# Tuning an antibody Fv against a Ner winged helix-turn-helix protein

The residue to watch on this target is an arginine at the end of a helix, where both chains of the antibody converge. The target is a Ner winged helix-turn-helix DNA-binding domain-containing protein from Pseudomonadota, possibly just one domain of it.

Target sequence: MRQHQRIKASLQLRGTSLSAIARQLEVRASTVTTVSQGLRRSERIESAIAGALGLAPRDLWPERYQQRTEGEAPQ

Starting Fv: VH: QVQLVQSGAEVKKPGASVKVSCKASGYTFTDTAMHWVRQAPGQGLEWMGYILPLLGLTNYHQNFKDRVTMTRDTSISTAYMELSRLRSDDTAVYYCARFDLRRNYGNYLDPWGQGTTVTVSS VL: DIVMSQSPSSLSASVGDRVTITCKSSQSLYFSFTKRDLLAWYQQKPGKSPKLLIYWASTRESGVPDRFSGSGSGTDFTLTISSLQPEDFATYYCQQTYGPPTFGQGTKLEIK

Co-folded model of the target and the binder:
């Protein structure tokens, strides 16, 4: 829940919002909000949120995602 | 090797549009963001926006929001930037640049395309 | 937009000199999700695209000579070239990616 508020604030600083993401993906704003809160899973929406923050999904939800490439090390 | 190869130079009249392409190779196109940055003659670097190729999600700088469209074709790993209603002060070199979203990245632009010179003259 | 104030705008130096370029941001660039300052340095030679030198304020990109170093945190950042070489005469830009990316106005480093 507290990460959700950090996500919202960070998106705002980047000139976008969960609502803007929802409009571009053609999904309901409530669905994007629920995914941001961690209450619902959607790889599509998670990728959109993380990408809009300049992150990979595993940077926001590390226990949900595998490493992308062999040999890549966590930092 | 990671490469970004852009389309060739363009000469346009005021009021026209230009569409610049940027073909990526040597990495997974959909794991990254593609940013567009321009540089007017003798001036610094000006960020225009990005596209997330996986879903086509875009974010444009306010100065370009009404005139720029960024798209991509994932089947050929190519990003596009179209700027409409061109003015003489849009004369610049336009760059695409990769923003790597993978775990070991540093939130930076690397590599850059070679640049596309767009000249707008009446 | 986050304003990036770069200084000096230009400087002249000789081969072998130590040079320092500063960059100040209008707000902190510390990104809590990654625990890094989102500040990068680029080198651009005439007619060429920019080349990444430093990211996360102080991490040198692979293949960049160790005479290039970055330091600073929060709002104040520095690029240092410890012993200037002939190939280092270029324009240098800092950049933030904390918000919508913005660049400093550039520092032109010229041969004296």
């Amino acid at each position: 829940m507290r990460q959700h508020q950090r996500i919202k604030a960070s998106l705002q600083l980047r000139g976008t919002s969960l609502s803007a993401i929802a409009r571009q993906l053609e999904v309901r704003a409530s669905t994007v909000t629920t995914v941001s809160q961690g209450l619902r899973r959607s790889e599509r929406i998670e990728s959109a949120i993380a990408g809009a923050l300049g992150l990979a999904p595993r940077d926001l939800w590390p226990e949900r995602y595998q490493q992308r490439t062999e040999g890549e090390a966590p930092q | 090797q990671v490469q970004l190869v852009q389309s060739g130079a363009e000469v346009k009249k005021p009021g026209a549009s230009v569409k610049v392409s940027c073909k990526a190779s040597g990495y997974t196109f959909t794991d990254t963001a593609m940013h567009w940055v321009r540089q007017a003659p003798g001036q610094g670097l000006e960020w225009m926006g990005y596209i997330l190729p996986l879903l086509g999600l875009t974010n444009y700088h306010q100065n370009f929001k009404d005139r720029v469209t960024m798209t991509r074709d994932t089947s050929i790993s190519t990003a596009y930037m179209e700027l409409s209603r061109l003015r003489s002060d849009d004369t610049a070199v336009y760059y695409c640049a990769r923003f790597d979203l993978r775990r070991n990245y540093g939130n930076y632009l690397d590599p850059w395309g070679q640049g596309t010179t767009v000249t707008v003259s009446s | 937009d986050i304003v990036m104030s770069q200084s000096p705008s230009s400087l002249s130096a000789s081969v072998g000199d130590r040079v320092t370029i500063t960059c100040k941001s209008s707000q902190s660039l510390y990104f809590s999700f990654t625990k890094r300052d989102l500040l990068a340095w680029y080198q651009q030679k005439p007619g060429k695209s920019p080349k990444l030198l430093i990211y996360w304020a102080s991490t040198r990109e692979s293949g960049v000579p160790d005479r290039f170093s970055g330091s600073g945190s929060g709002t104040d950042f520095t690029l240092t070239i410890s012993s200037l070489q002939p190939e280092d005469f270029a324009t240098y830009y800092c950049q933030q990616t904390y918000g919508p990316p913005t660049f400093g106005q550039g520092t032109k480093l010229e041969i004296k």

Numbering is sequential along each chain and follows no antibody scheme. Every structure and binding change here is computed by a model rather than measured.

That arginine is target R14. At the start, heavy-chain N59 and light-chain T97 and Y98 hydrogen-bond to it, while light-chain F31 and P100 rest against it. Elsewhere, CDR-H2 covers the target helices carrying Q24 and A48, CDR-H3 lies over the loop around G54, and CDR-L1 reaches R6 and L60. Each mutant is built on the incumbent, the best design so far, and compared with it.

## Light-chain P100->A

Light-chain P100, in CDR-L3, leans on target R14. Replacing it with alanine is predicted to improve binding greatly, and this mutant becomes the incumbent.

A100 keeps that contact and adds a backbone-to-backbone hydrogen bond with target L13. Proline has no amide hydrogen to donate, so the likely gain is a freed NH that can reach a carbonyl at the end of the target helix.

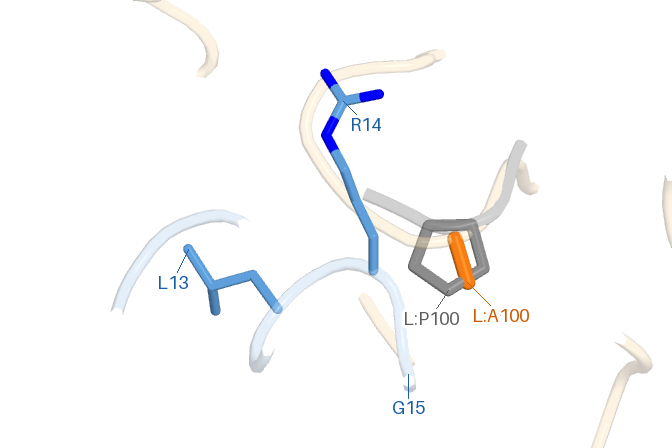
Light-chain P100->A beside target L13, R14 and G15, with the old side chain gray, the new one orange and target residues blue. These views use one predicted model apiece and draw its polar contacts as dashes; some don't hold up in repeat predictions, and the text doesn't count them.

## Heavy-chain Y108->H/L109->F

Neither of these CDR-H3 residues has a lasting contact with the target. Together, the edits are predicted to improve binding, and both are carried forward.

H108 and F109 make no steady contact either, so the interface does not explain the gain. An effect on loop support or chain pairing is possible, but neither edit can be credited alone.

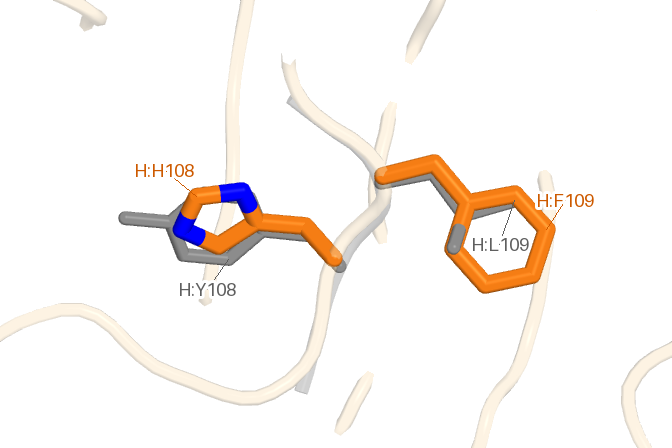
Heavy-chain Y108->H/L109->F, with no target residue near enough to draw.

## Heavy-chain N59->P / light-chain T97->Y

Heavy-chain N59, in CDR-H2, hydrogen-bonds to the backbone of target R14, and light-chain T97, in CDR-L3, bonds to that arginine through its own backbone. The pair is predicted to impair binding severely and is dropped.

The model cannot place this mutant reliably, so there are no new contacts to read. Proline could distort CDR-H2, or tyrosine could crowd CDR-L3.

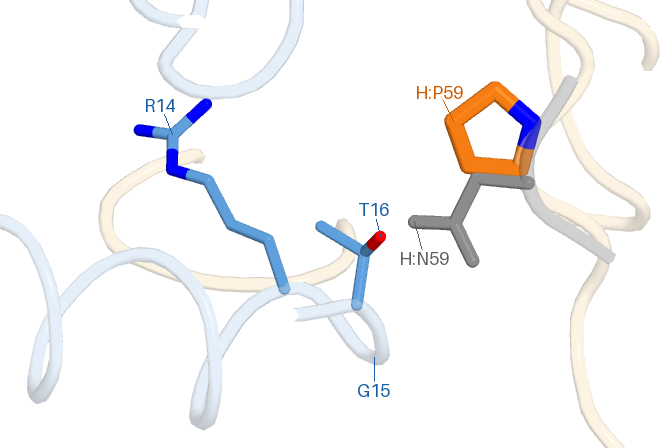
Heavy-chain N59->P with target R14, G15 and T16.

## Heavy-chain N59->I

This time only heavy-chain N59 changes, giving up the amide that bonds to target R14. Predicted binding stays about level, and the incumbent holds.

I59 packs against target T16 and A52, which may repay the lost hydrogen bond. Losing that bond is therefore unlikely to explain the previous mutant by itself.

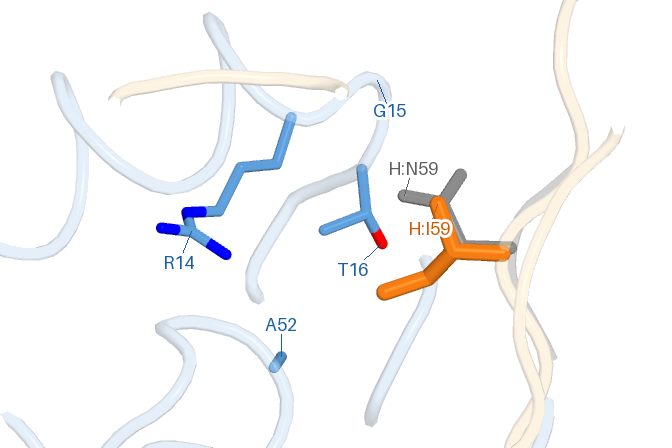
Heavy-chain N59->I with target R14, G15, T16 and A52.

## Heavy-chain L57->F/L101->I

Heavy-chain L57, in CDR-H2, nestles against target I21, Q24 and A48. Heavy-chain L101, in CDR-H3, covers target G51 and G54 and shares a backbone hydrogen bond with A56. The model predicts that these edits sharply impair binding, so neither is kept.

F57 retains target I21 and Q24 but loses A48, and I101 only grazes target G54. Heavy-chain L55 also leaves target A48, and heavy-chain R103 leaves target D59. The ring may be too bulky for the space between the helices, though this mutant alone cannot assign the blame.

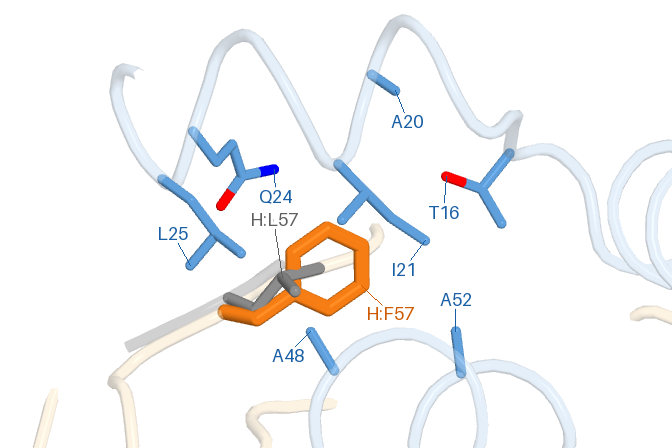
Heavy-chain L57->F among target residues including I21, Q24, L25 and A48.

## Heavy-chain Y50->W/G56->L

Both CDR-H2 positions are marginal: Y50 brushes target A52, and G56 brushes target Q24. Enlarging them makes little difference to predicted binding, and the incumbent stays.

W50 now packs against target A52, while L56 remains at the fringe. Heavy-chain L55 shifts from target R44 to S47, and heavy-chain L101 trades target G51 and the A56 hydrogen bond for target L55. The gains and losses may simply cancel.

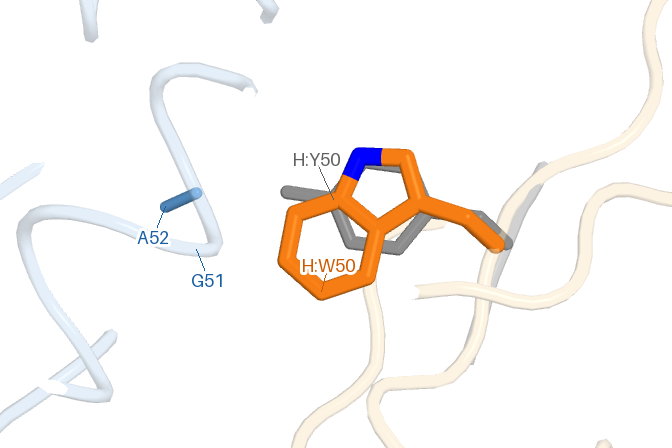
Heavy-chain Y50->W with target G51 and A52.

## Heavy-chain L101->I

Here heavy-chain L101, which meets target G51, G54 and the A56 backbone, changes by itself. Binding is predicted to be essentially unchanged, and the edit is not adopted.

I101 settles against target G54, L55 and A56. The contacts of heavy-chain L55 with target A48 and heavy-chain R103 with target D59 disappear again, apparently at little cost. That points to heavy-chain L57->F, alone or in combination, as the trouble in the earlier pair.

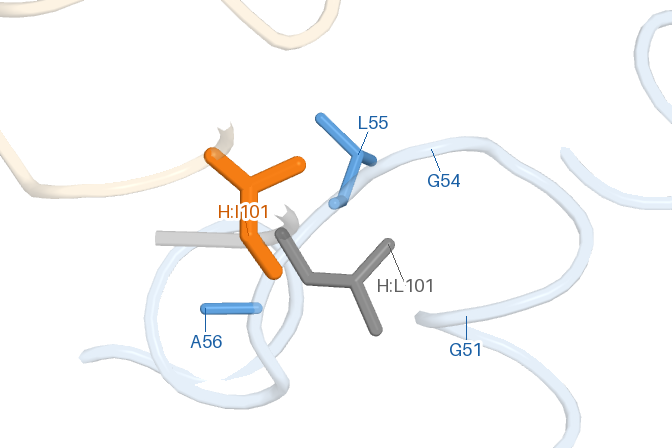
Heavy-chain L101->I with target G51, G54, L55 and A56.

## Light-chain F33->L

Light-chain F33, in CDR-L1, spreads across target R6, I7, L55 and L60. Leucine here is predicted to impair binding heavily, so phenylalanine stays.

L33 still reaches target R6 and L60 but misses I7 and L55, and light-chain S32 loses its hydrogen bond to target R6. Being hydrophobic seems insufficient, as this patch probably needs the reach and flat face of the ring.

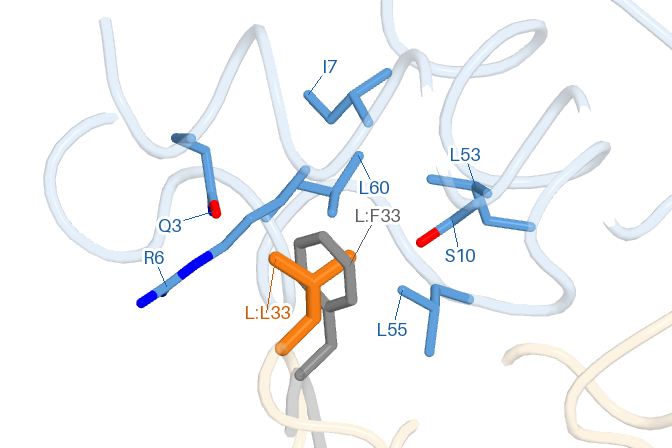
Light-chain F33->L among target residues including R6, I7, L55 and L60.

## Heavy-chain G56->E / light-chain G99->S

Heavy-chain G56 skims target Q24, and light-chain G99, in CDR-L3, skims target L13 and R14. Giving both a side chain is predicted to impair binding, and the mutant is set aside.

E56 stays peripheral, while S99 presses on target L13. Heavy-chain L55 loses target A48, and heavy-chain L101 moves from target G51 and A56 to L55, but similar shifts occur in neutral mutants. Serine may strain CDR-L3, although a cost from glutamate cannot be excluded.

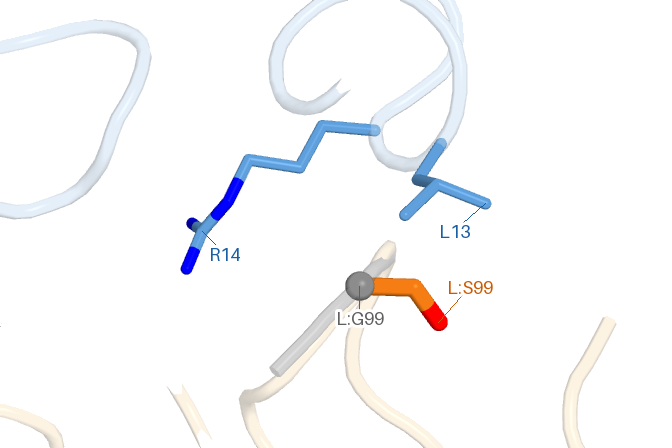
Light-chain G99->S with target L13 and R14.

## Light-chain F31->V

In the incumbent, light-chain F31 of CDR-L1 lies against target L55. Swapping it for valine is predicted to impair binding drastically, and the edit is discarded.

No trustworthy bound arrangement emerges, so the reason is a guess. A short, branched side chain may be unable to span the distance that the ring covers.

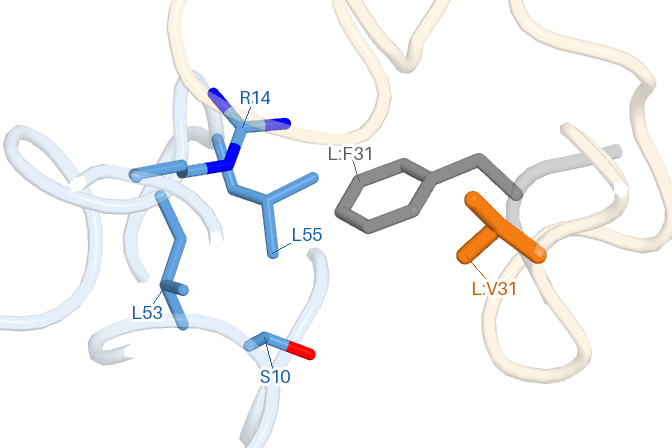
Light-chain F31->V with target S10, R14, L53 and L55.

## Light-chain G99->Y

Light-chain G99, with its faint contact to target L13 and R14, now changes alone. The prediction is that tyrosine greatly impairs binding, so glycine remains.

Y99 does pack against target L13, while heavy-chain L101 slides from target G51 and A56 to L55, and heavy-chain R103 loses target D59. Added contact is no guarantee of a gain. CDR-L3 probably relies on glycine's small size or backbone freedom to fit around the helix end.

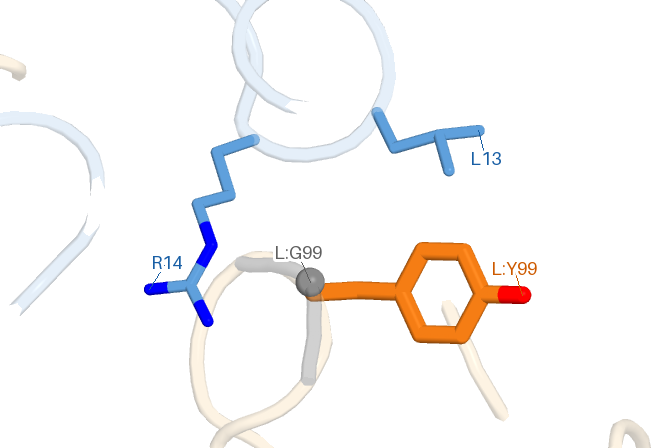
Light-chain G99->Y with target L13 and R14.

## Light-chain Y98->E

Light-chain Y98, in CDR-L3, rests on target L13 and hydrogen-bonds to R14 through its backbone. Glutamate is predicted to improve binding, making this the new incumbent.

E98 preserves both interactions, and light-chain F31 regains contact with target R14. Heavy-chain L101 loses target G51 and the A56 hydrogen bond, which again look dispensable. A negative charge near the arginine is plausibly favorable, but no salt bridge appears in the model.

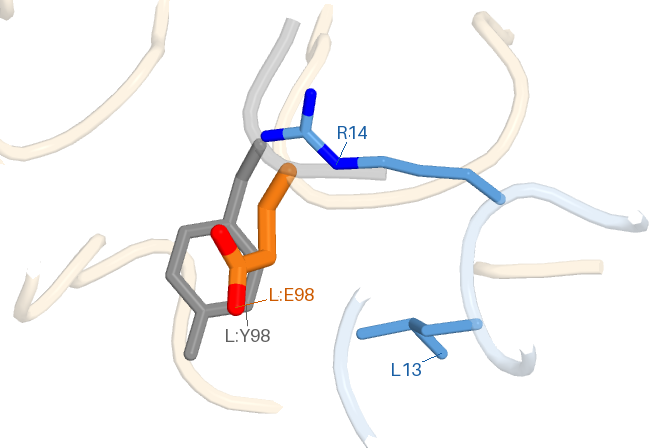
Light-chain Y98->E with target L13 and R14.

## Light-chain A100->G

Light-chain A100 touches target R14 and bonds to the backbone of target L13. Removing its methyl group leaves predicted binding much the same, and alanine is retained.

G100 loses the packing but keeps the hydrogen bond. This supports the idea that the benefit of replacing proline comes mainly from the backbone.

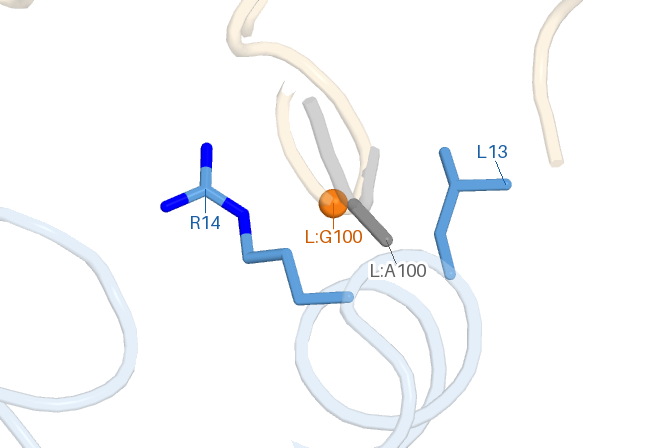
Light-chain A100->G with target L13 and R14.

## Heavy-chain L101->V

In the current incumbent, heavy-chain L101 lies over target G54 and L55. With valine, the model predicts no real change in binding, and leucine stays.

V101 keeps only target G54, suggesting that reaching target L55 from here adds little.

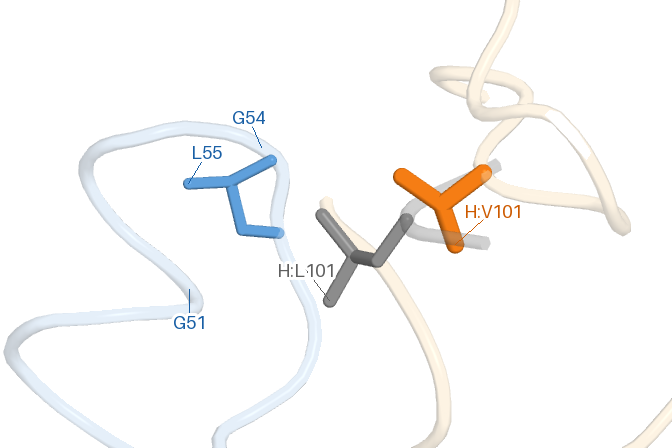
Heavy-chain L101->V with target G51, G54 and L55.

## Heavy-chain L101->S

The same leucine over target G54 and L55 now becomes small and polar. Predicted binding holds steady, and the incumbent is unchanged.

S101 still contacts target G54. Since isoleucine, valine and serine all serve, this position seems to need neither bulk nor a greasy side chain.

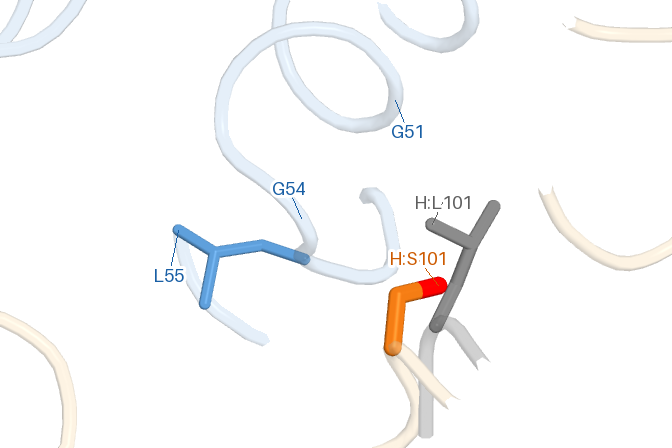
Heavy-chain L101->S with target G51, G54 and L55.

## Heavy-chain R103->G / light-chain G99->V

Heavy-chain R103, in CDR-H3, sits near the like charge of target R58, and light-chain G99 lightly meets target L13 and R14. This combination is predicted to impair binding by a wide margin and is not kept.

G103 hardly reaches target R58, V99 packs against target L13, and heavy-chain L57 picks up target I21. However, light-chain E98 loses its packing with target L13, light-chain A100 loses its backbone bond there, and light-chain F31 leaves target R14. Valine disturbing CDR-L3 would fit the other light-chain G99 mutants, but the effect of removing the arginine is not isolated.

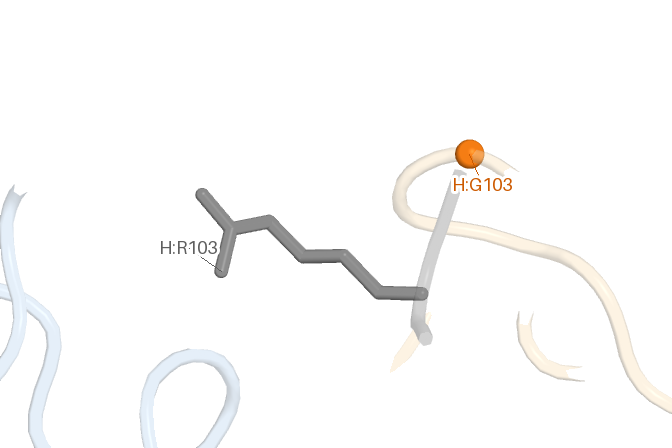
Heavy-chain R103->G, with the old binder laid onto the new pose and no target residue near enough to draw.

## The resulting Fv and what the target wants

The best design of the series carries heavy-chain Y108->H/L109->F and light-chain Y98->E/P100->A. Together, these edits are predicted to improve binding greatly over the start.

Final Fv: VH: QVQLVQSGAEVKKPGASVKVSCKASGYTFTDTAMHWVRQAPGQGLEWMGYILPLLGLTNYHQNFKDRVTMTRDTSISTAYMELSRLRSDDTAVYYCARFDLRRNYGNHFDPWGQGTTVTVSS VL: DIVMSQSPSSLSASVGDRVTITCKSSQSLYFSFTKRDLLAWYQQKPGKSPKLLIYWASTRESGVPDRFSGSGSGTDFTLTISSLQPEDFATYYCQQTEGAPTFGQGTKLEIK

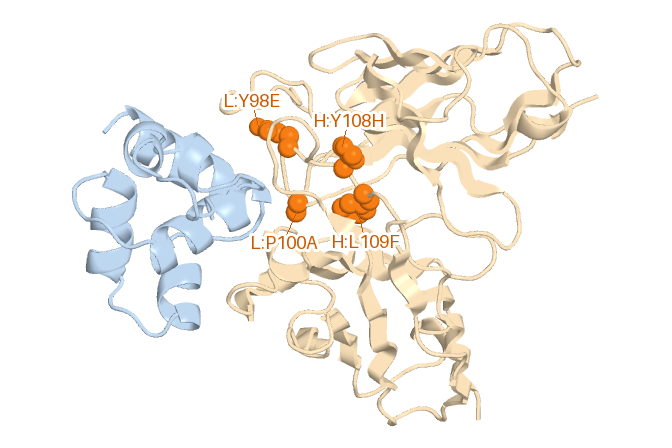
The whole final complex, with the target pale blue, the binder pale orange and side chains that differ from the start as orange spheres.

The predictions favor a CDR-L3 whose backbone can hydrogen-bond to target L13 and R14. That means a small residue with a free NH at light-chain 100, glycine at 99, and glutamate over tyrosine at 98. They also favor phenylalanine at light-chain 31 and 33, covering the target surface around I7, R14, L55 and L60.

On the heavy chain, L55 and L57 pack against the target helices around L25 and A48, while T58 hydrogen-bonds to target Q24. Of these only L57 is varied, and leucine looks safer than phenylalanine. Heavy-chain 59 accepts asparagine or isoleucine, 101 tolerates every single substitution tried, and H108 with F109 is favored as a pair without steady target contact.

The model argues against proline at light-chain 100, a side chain at light-chain 99, especially a bulky one, and smaller aliphatic replacements for the CDR-L1 rings. It also disfavors heavy-chain N59->P combined with light-chain T97->Y.